# Fitting a nanobody to a helical patch on a response regulator

How do you grip a surface that offers so few large side chains? This site, on a response regulator receiver protein from Acidocella, consists mostly of helices and adjoining loops rich in alanine, leucine, serine and glycine. A binder has to cover small nonpolar patches while satisfying the polar groups between them.

Target sequence: MAESRPLVLVHSDEEPVGQALRFALALEGVEVGLCASGSALLARRDLSLAVCLVLRHAPPQLDGCALAALVRQAGVAARVLLLAPSLSPQMQAQARAAGVWLVLETPVQGDVLVETIVACVPGRRDYVESLKEQTG

Starting nanobody (VHH): QVQLQESGGGLVQAGGSLRLSCAASGSLGIIASMGWYRQAPGKQRELVAAIFSSGIINYANSVKGRFTISRDNAANTVYLQMNSLKPEDTAVYYCNVLIFDSSDTLYTYWGQGTQVTVSS

Here is the predicted structure of the unmutated complex.
């Protein structure tokens, strides 16, 4: 019968950017839930159904690694994609310890972000596994 | 400022029950999660149970089916009902509350800890 669309939750504070991402992912058969804050993302009733979470890391105001750790403590299986302004060794170690699957340095090209998210969806993981092997 | 008031610990025979409570008060913002960790002597602190703002509840495997976490949202109080207690449940139990402030910054608060001792 009808195949359920995989759900991706995205922490986005820029409404036009979030909507553009949602439209692009809809073309790939991916449903996107846009969240204006980390607290809104964590409060979603469908959080456990998500296959991918796209989180922002913008210290000191936004600690995306702390949010990722909370999601792991909740036992949510979704892969965490973290968007961060820089990729220092210390930040990457923190992300890994928090259970972040992949970190992308902002600004991220829209096509790269869409492709990365699609690769998080079950049955599409081969592309992302290749990226993880390259980045370690 | 956030204060955590824990209660309900003590000494109990194996097979018995205890109920822990933790009431949060102060500048609470948006509560992200409330729960319990425990630490036995010589061991690392481990998650026992937590309830998240989404409604997700997570239990450690060692307590599933025996412990039940619940929350009274109006009182900002979390409870841990501990049934069928075993000597290996002996530990200091810590209330843990995570809170988002108005800037979406996440803060972690810990209770003082309450001793649970299960005798054989």
């Amino acid at each position: 019968m009808a195949e359920s669309r995989p759900l991706v939750l995205v922490h986005s504070d820029e409404e036009p950017v979030g909507q553009a991402l949602r439209f692009a992912l809809a073309l790939e058969g991916v449903e996107v839930g846009l969240c204006a804050s980390g607290s809104a993302l964590l409060a979603r009733r469908d959080l456990s159904l998500a296959v991918c979470l796209v989180l922002r890391h913008a210290p000191p105001q936004l600690d995306g690694c702390a949010l990722a750790a909370l999601v792991r403590q909740a036992g949510v299986a979704a892969r965490v994609l973290l968007l961060a302004p820089s990729l220092s060794p210390q930040m990457q170690a923190q992300a890994r310890a928090a259970g972040v699957w992949l970190v992308l340095e902002t600004p991220v090209q829209g096509d790269v972000l869409v492709e990365t998210i699609v690769a998080c969806v079950p049955g599409r993981r081969d592309y992302v596994e290749s990226l993880k092997e390259q980045t370690g | 400022q956030v204060q955590l008031q824990e209660s309900g610990g003590g000494l109990v025979q194996a097979g018995g029950s205890l109920r822990l409570s933790c009431a949060a008060s102060g500048s609470l913002g948006i509560i992200a999660s409330m729960g319990w960790y425990r630490q036995a002597p010589g061991k690392q602190r481990e998650l026992v149970a937590a309830i998240f703002s989404s409604g997700i509840i997570n239990y450690a495997n060692s307590v599933k089916g025996r412990f039940t976490i619940s929350r009274d949202n109006a009182a900002n109080t979390v409870y841990l009902q501990m049934n069928s207690l075993k000597p290996e449940d002996t530990a200091v139990y810590y209330c843990n509350v995570l809170i988002f402030d108005s800037s979406d910054t996440l803060y972690t608060y810990w209770g003082q800890g309450t001793q649970v001792t299960v005798s054989s």

Numbering runs sequentially along each chain, not by an antibody scheme. All structures and binding outcomes here came from computation, and none was measured. Each variant was built on the best design so far and compared with it, and all mutations are in the binder.

## 1. A32P

The predicted effect of A32P was strongly negative, and it was dropped. A32, in CDR1, had only grazed target L42 and L70, and the variant could not be placed reliably on the target. Proline restricts the backbone, which may have disturbed the loop in this setting.

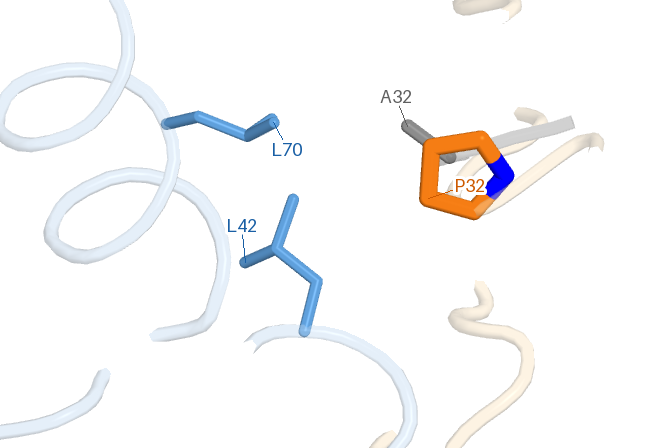
A32P beside target L42 and L70, with the old side chain gray, the new one orange and target residues blue. Only one of the repeated predictions is pictured each time, with dashes for its possible hydrogen bonds; the text counts only contacts that most of the models share.

## 2. S54Q, F100I, L106R

Together, S54Q, F100I and L106R had a large negative predicted effect and were discarded. S54 in CDR2 had made a backbone-to-backbone hydrogen bond with target L42. In CDR3, F100 had covered target G38, S39 and L42, and L106 had rested against A66 and L70. No dependable binding arrangement emerged. A charge on that nonpolar patch is a plausible culprit, but it was not tested alone.

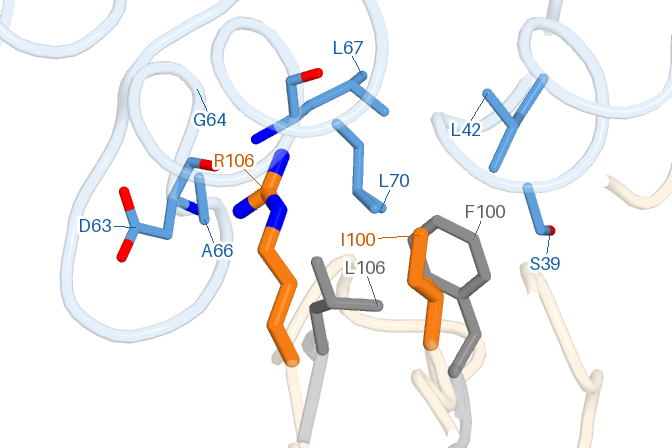
L106R and F100I, overlaid on the earlier design's pose, with target S39, L42, A66 and L70.

## 3. L98F

L98F produced a large positive predicted effect and became the best design so far. Both the leucine and the phenylalanine at this CDR3 position lay against target L70. With the partner unchanged, the contacts say little, though a broad ring may have covered that leucine more fully.

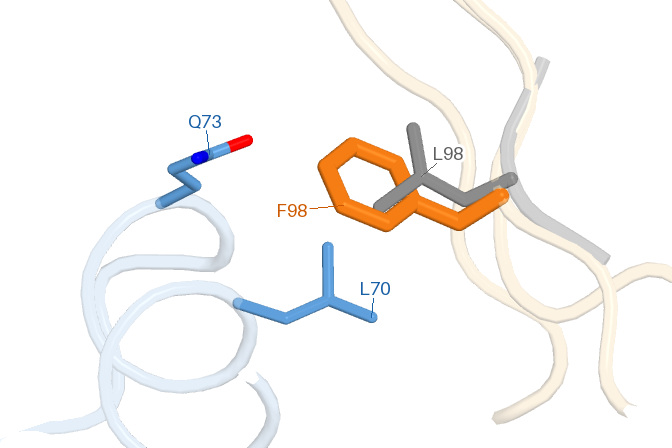
L98F with target L70 and Q73.

## 4. S33A, S54N, T105N

For S33A, S54N and T105N, the predicted effect was strongly negative, so none was kept. CDR1 position 33 still only brushed target L70. N54 hydrogen-bonded to the backbone of target L42 and R44, but binder S53 lost its bond to L42 and binder I56 left target L47. In CDR3, N105 gave up the threonine's bond to the target Q61 backbone. The losses may have outweighed the gain, but blame cannot be assigned.

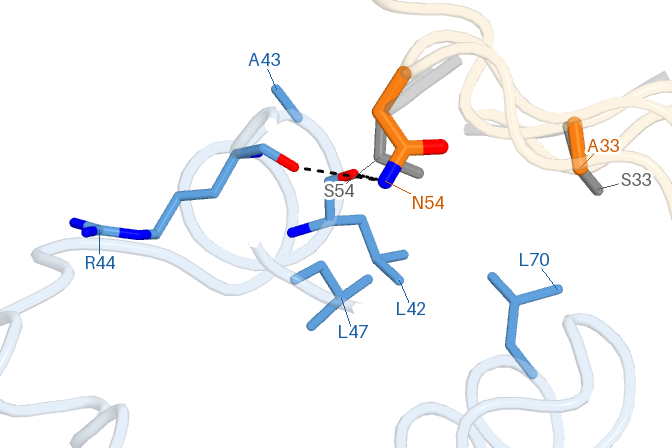
S54N and S33A with target L42, A43, R44 and L70.

## 5. S33D, F52V, T105L

The combination of S33D, F52V and T105L was rejected, with a large negative predicted effect. F52 in CDR2 had spanned target L70, Q73 and A74, while T105 had bonded to the Q61 backbone. The variant's position on the target was uncertain. Shrinking the ring, removing the hydroxyl or putting an acid near target L70 could each have contributed.

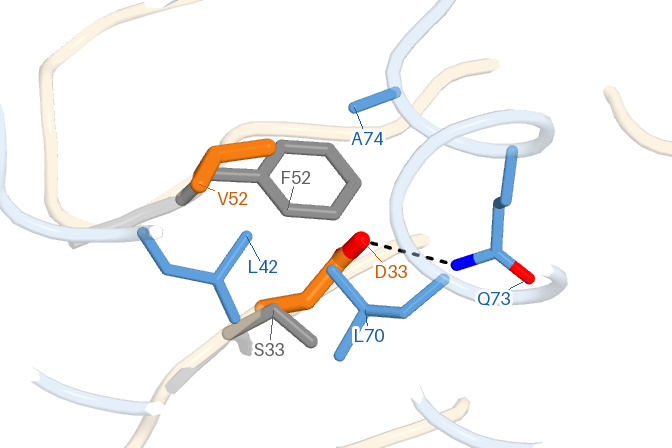
F52V and S33D with target L42, L70, Q73 and A74.

## 6. I30F, S53Y, F98P

I30F, S53Y and F98P had a positive predicted effect, and all three were carried forward. F30 in CDR1 kept the isoleucine's contact with target S39 and also reached A43. Y53 stayed against A43, and P98 against L70. Binder positions 53 and 54 both lost their hydrogen bonds to the target L42 backbone, and S54 slipped off A43. Extra nonpolar coverage may have compensated, but no single mutation can be credited.

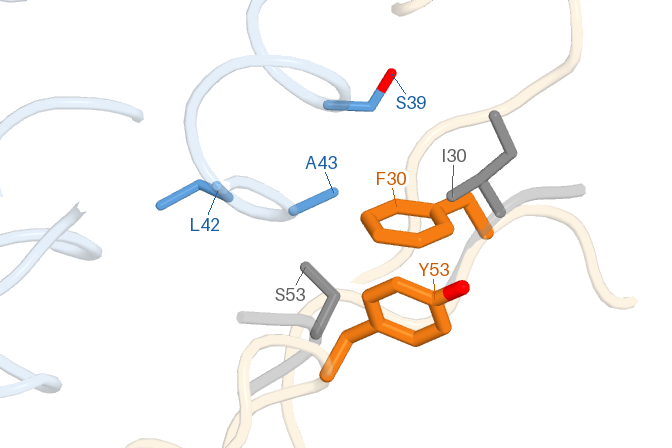
S53Y and I30F with target S39, L42 and A43.

## 7. S54N

Made alone, S54N had a positive predicted effect and joined the best design so far. The serine had by now been only skimming target residues 42 to 45. Asparagine hydrogen-bonded to the backbone of L42 and R44 and touched A43, although binder F30 left A43 and binder I56 left S48.

The amide apparently had the right reach for this helix end. The same bonds had formed in variant 4, where the companion mutations or the different background presumably masked any benefit.

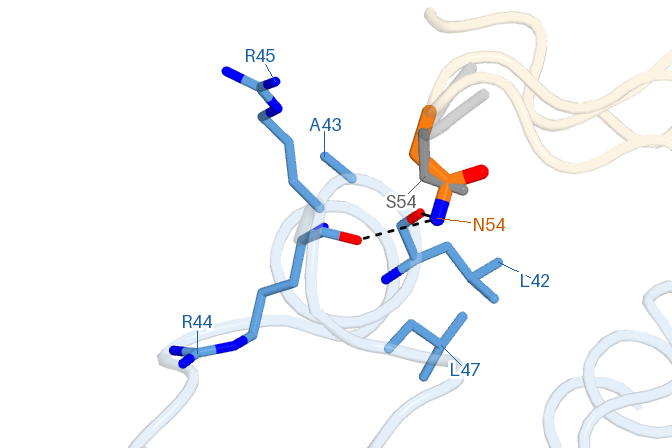
S54N with target L42, A43, R44 and R45.

## 8. N54E, N58P, T105I

With N54E, N58P and T105I, the predicted effect was negative, and the set was dropped. E54 lost the asparagine's backbone bonds, P58 in CDR2 lost the bond to the target Q73 backbone, and I105 touched Q61 without bonding to it. Binder S33 and N96 also lost hydrogen bonds they had been making to Q73. None of the new side chains normally donates a hydrogen bond, which probably suited this carbonyl-lined surface poorly.

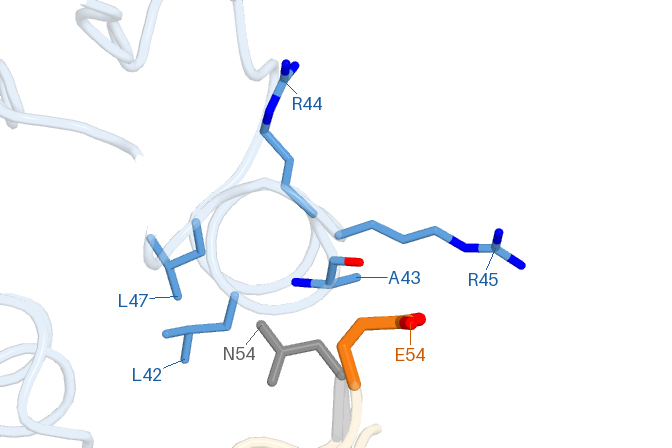
N54E with target L42, A43, R44 and R45.

## 9. S33Y

S33Y was strongly negative in its predicted effect and was not kept. Like the serine, tyrosine hydrogen-bonded to target Q73, and it added contact with L70. However, binder A50 came off Q73, F52 came off L70, and N54 lost its bond to the L42 backbone. The ring seems to have crowded its neighbors.

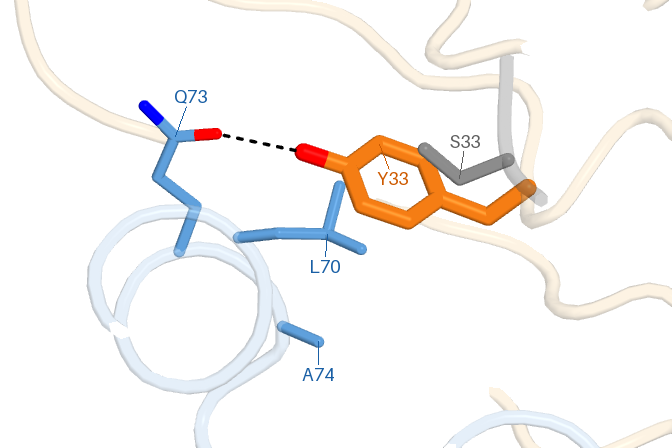
S33Y with target L70, Q73 and A74.

## 10. P98S

The predicted effect of P98S was negative, so proline stayed. Serine still met target L70, and binder N58 gained contact with target G75, so the contacts do not explain the decline. A small polar side chain may simply be a poorer partner for leucine.

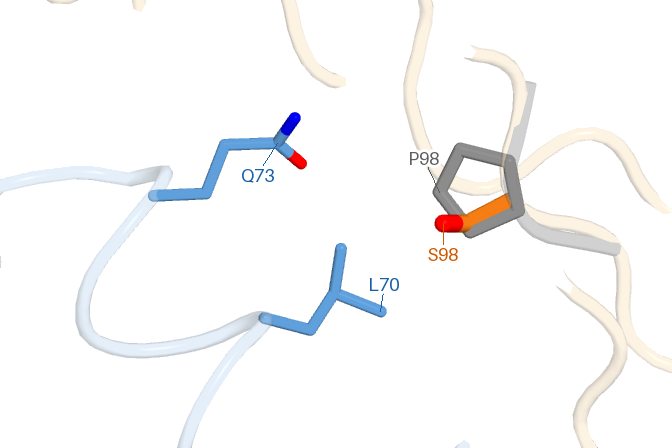
P98S with target L70 and Q73.

## 11. N54Y

N54Y gave a large negative predicted effect and was discarded. Tyrosine remained against target A43 but made neither of the asparagine's backbone bonds. Binder Y53 also left A43, and a new contact between binder F100 and target L70 evidently did not compensate. A distant hydroxyl on a ring seems unable to replace a compact amide here.

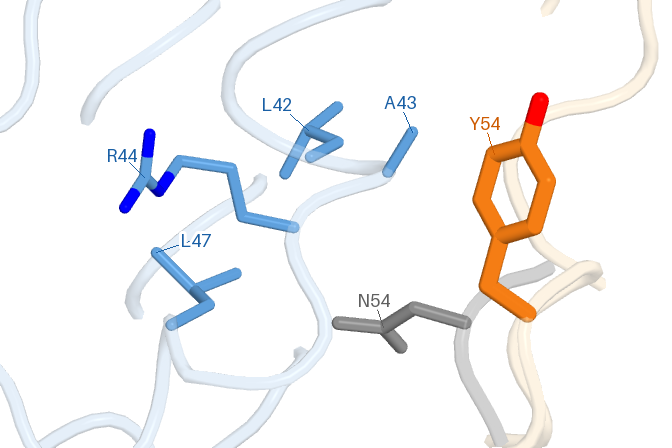
N54Y with target L42, A43 and R44.

## 12. N58G, D104E, T105F

Combining N58G, D104E and T105F had a strongly negative predicted effect, and none was retained. N58 and T105 had bonded to the backbone of target Q73 and Q61, respectively. D104 in CDR3 had sat against target S37, bonding to the backbone of G38 and S39 and to the S39 side chain. No trustworthy complex was obtained. Aspartate suits the exposed NH groups at the start of a helix, and glutamate may have overreached, but all three mutations altered polar anchors.

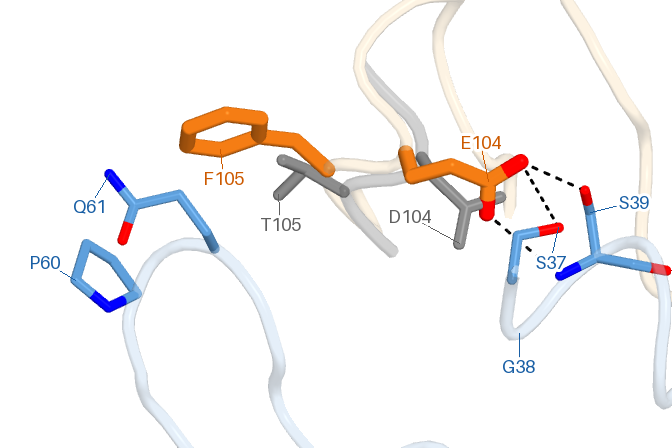
D104E and T105F with target S37, G38, S39 and Q61.

## 13. A32P, Y53S, T105K

For A32P, Y53S and T105K, the predicted effect was positive, making this the best design so far. P32 now rested against target L42, which alanine had only grazed. The restored S53 had no consistent target contact, K105 lay along target Q61 without the threonine's backbone bond, and binder F52 left target L70.

The contacts do not clearly explain the gain. A32P had been strongly unfavorable in variant 1, so its effect appears to depend on the surrounding sequence.

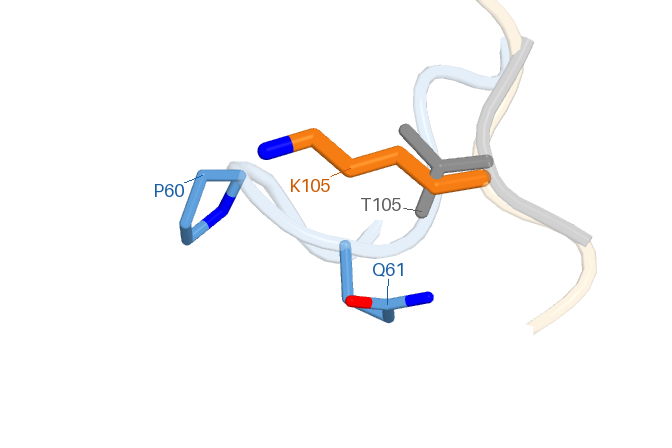
T105K with target P60 and Q61.

## 14. N54L

N54L was dropped after a large negative predicted effect. Leucine touched target A43 and R44 but could not make the asparagine's bonds to the L42 and R44 backbone. Since the two side chains are similar in size, this is good evidence that the amide's chemistry mattered.

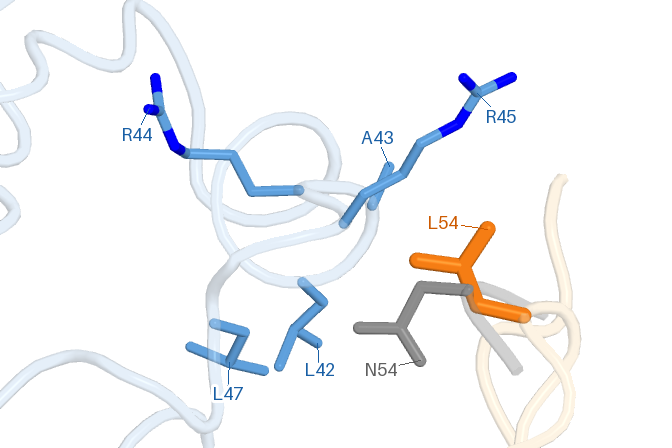
N54L with target L42, A43 and R44.

## 15. P98R

P98R had a negative predicted effect, and proline was again retained. Arginine kept the contact with target L70, while binder P32 and F52 gained contact with it and F52 also reached target L42. Those gains do not explain the outcome. As with serine, polarity beside L70 or the loss of proline's rigidity may have been the cost.

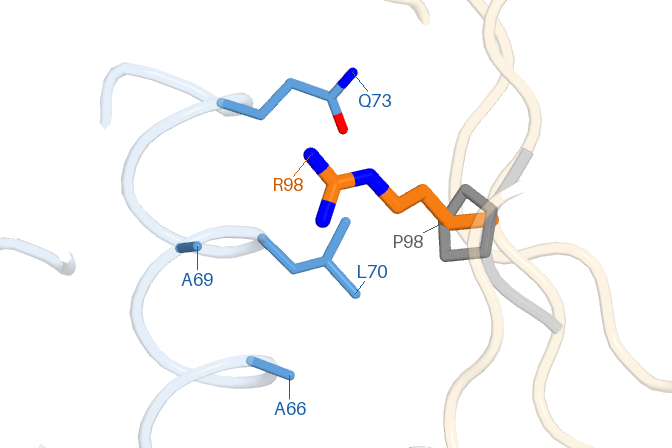
P98R with target A66, A69, L70 and Q73.

## 16. G35L, I56H, F100Y

The predicted effect of G35L, I56H and F100Y was strongly negative, and they were set aside. G35 in CDR1 had made no lasting contact, whereas L35 pressed against target Q73, and binder S33, A50 and N96 all lost their interactions with that glutamine. H56 in CDR2 kept target S48 but lost L47 and A74. Y100 kept the phenylalanine's partners. Crowding at Q73 and lost nonpolar contact are both plausible causes.

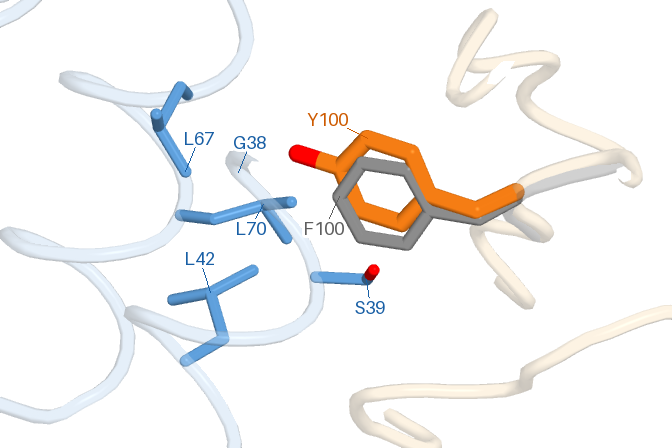
F100Y with target G38, S39 and L42.

## 17. F30Y

With F30Y, the predicted effect was essentially neutral, and phenylalanine was kept. Both rings lay against target S39, and the added hydroxyl found no hydrogen-bond partner on the target.

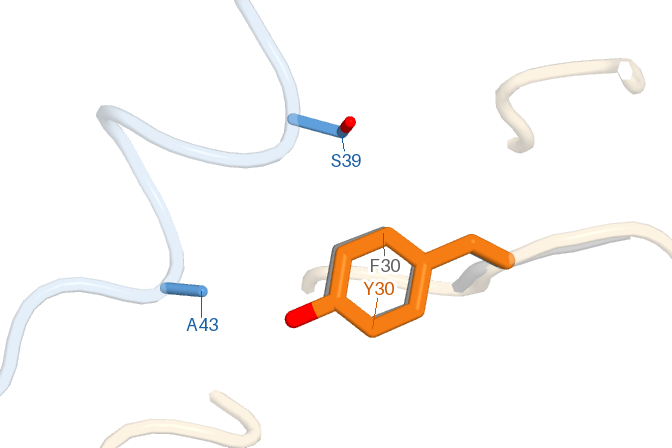
F30Y with target S39 and A43.

## The final design

Variant 13 was the best overall, differing from the start by I30F, A32P, S54N, L98P and T105K. Its predicted improvement over the start was large, and its interface was modelled with confidence.

Final sequence: QVQLQESGGGLVQAGGSLRLSCAASGSLGFIPSMGWYRQAPGKQRELVAAIFSNGIINYANSVKGRFTISRDNAANTVYLQMNSLKPEDTAVYYCNVPIFDSSDKLYTYWGQGTQVTVSS

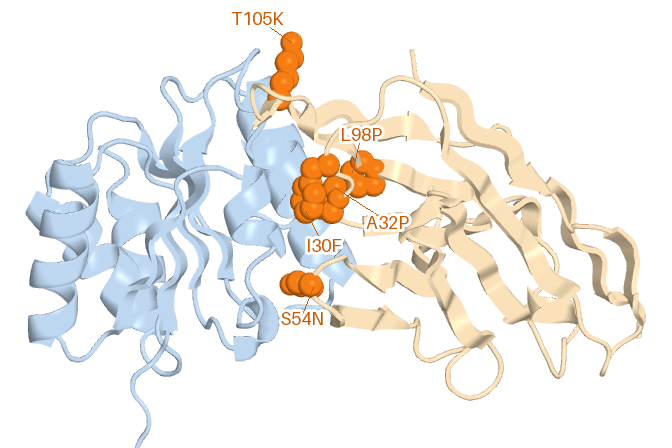
The final complex, with the target pale blue, the binder pale orange and side chains that differ from the start as orange spheres.

## What this target wants from a binder

The predictions favor compact polar side chains facing the target's backbone. The clearest case is binder N54, which bonded to target L42 and R44 and clearly outperformed leucine and tyrosine. Binder D104, at target G38 and S39, and N58, at Q73, fit the same pattern, though neither was changed alone.

They also favor leaving room for target Q73, which was hydrogen-bonded by binder S33, Y37 and N96 and flanked by binder L47, A50 and F52. Avoid bulk at binder position 33, and probably at 35.

Elsewhere the modelled interface relies on nonpolar coverage. Facing target L70, binder position 98 preferred phenylalanine to leucine and, later, proline to serine or arginine. Binder F100 covered target G38, S39 and L42, I56 covered L47, S48 and A74, and L106 covered A66 and L70, although these were only changed in combinations. Position 30 accepted either phenylalanine or tyrosine, while P32 and K105 were favorable only as part of a set. Above all, the predictions argue against adding contact area at the expense of the hydrogen bonds made by binder N54 or to target Q73.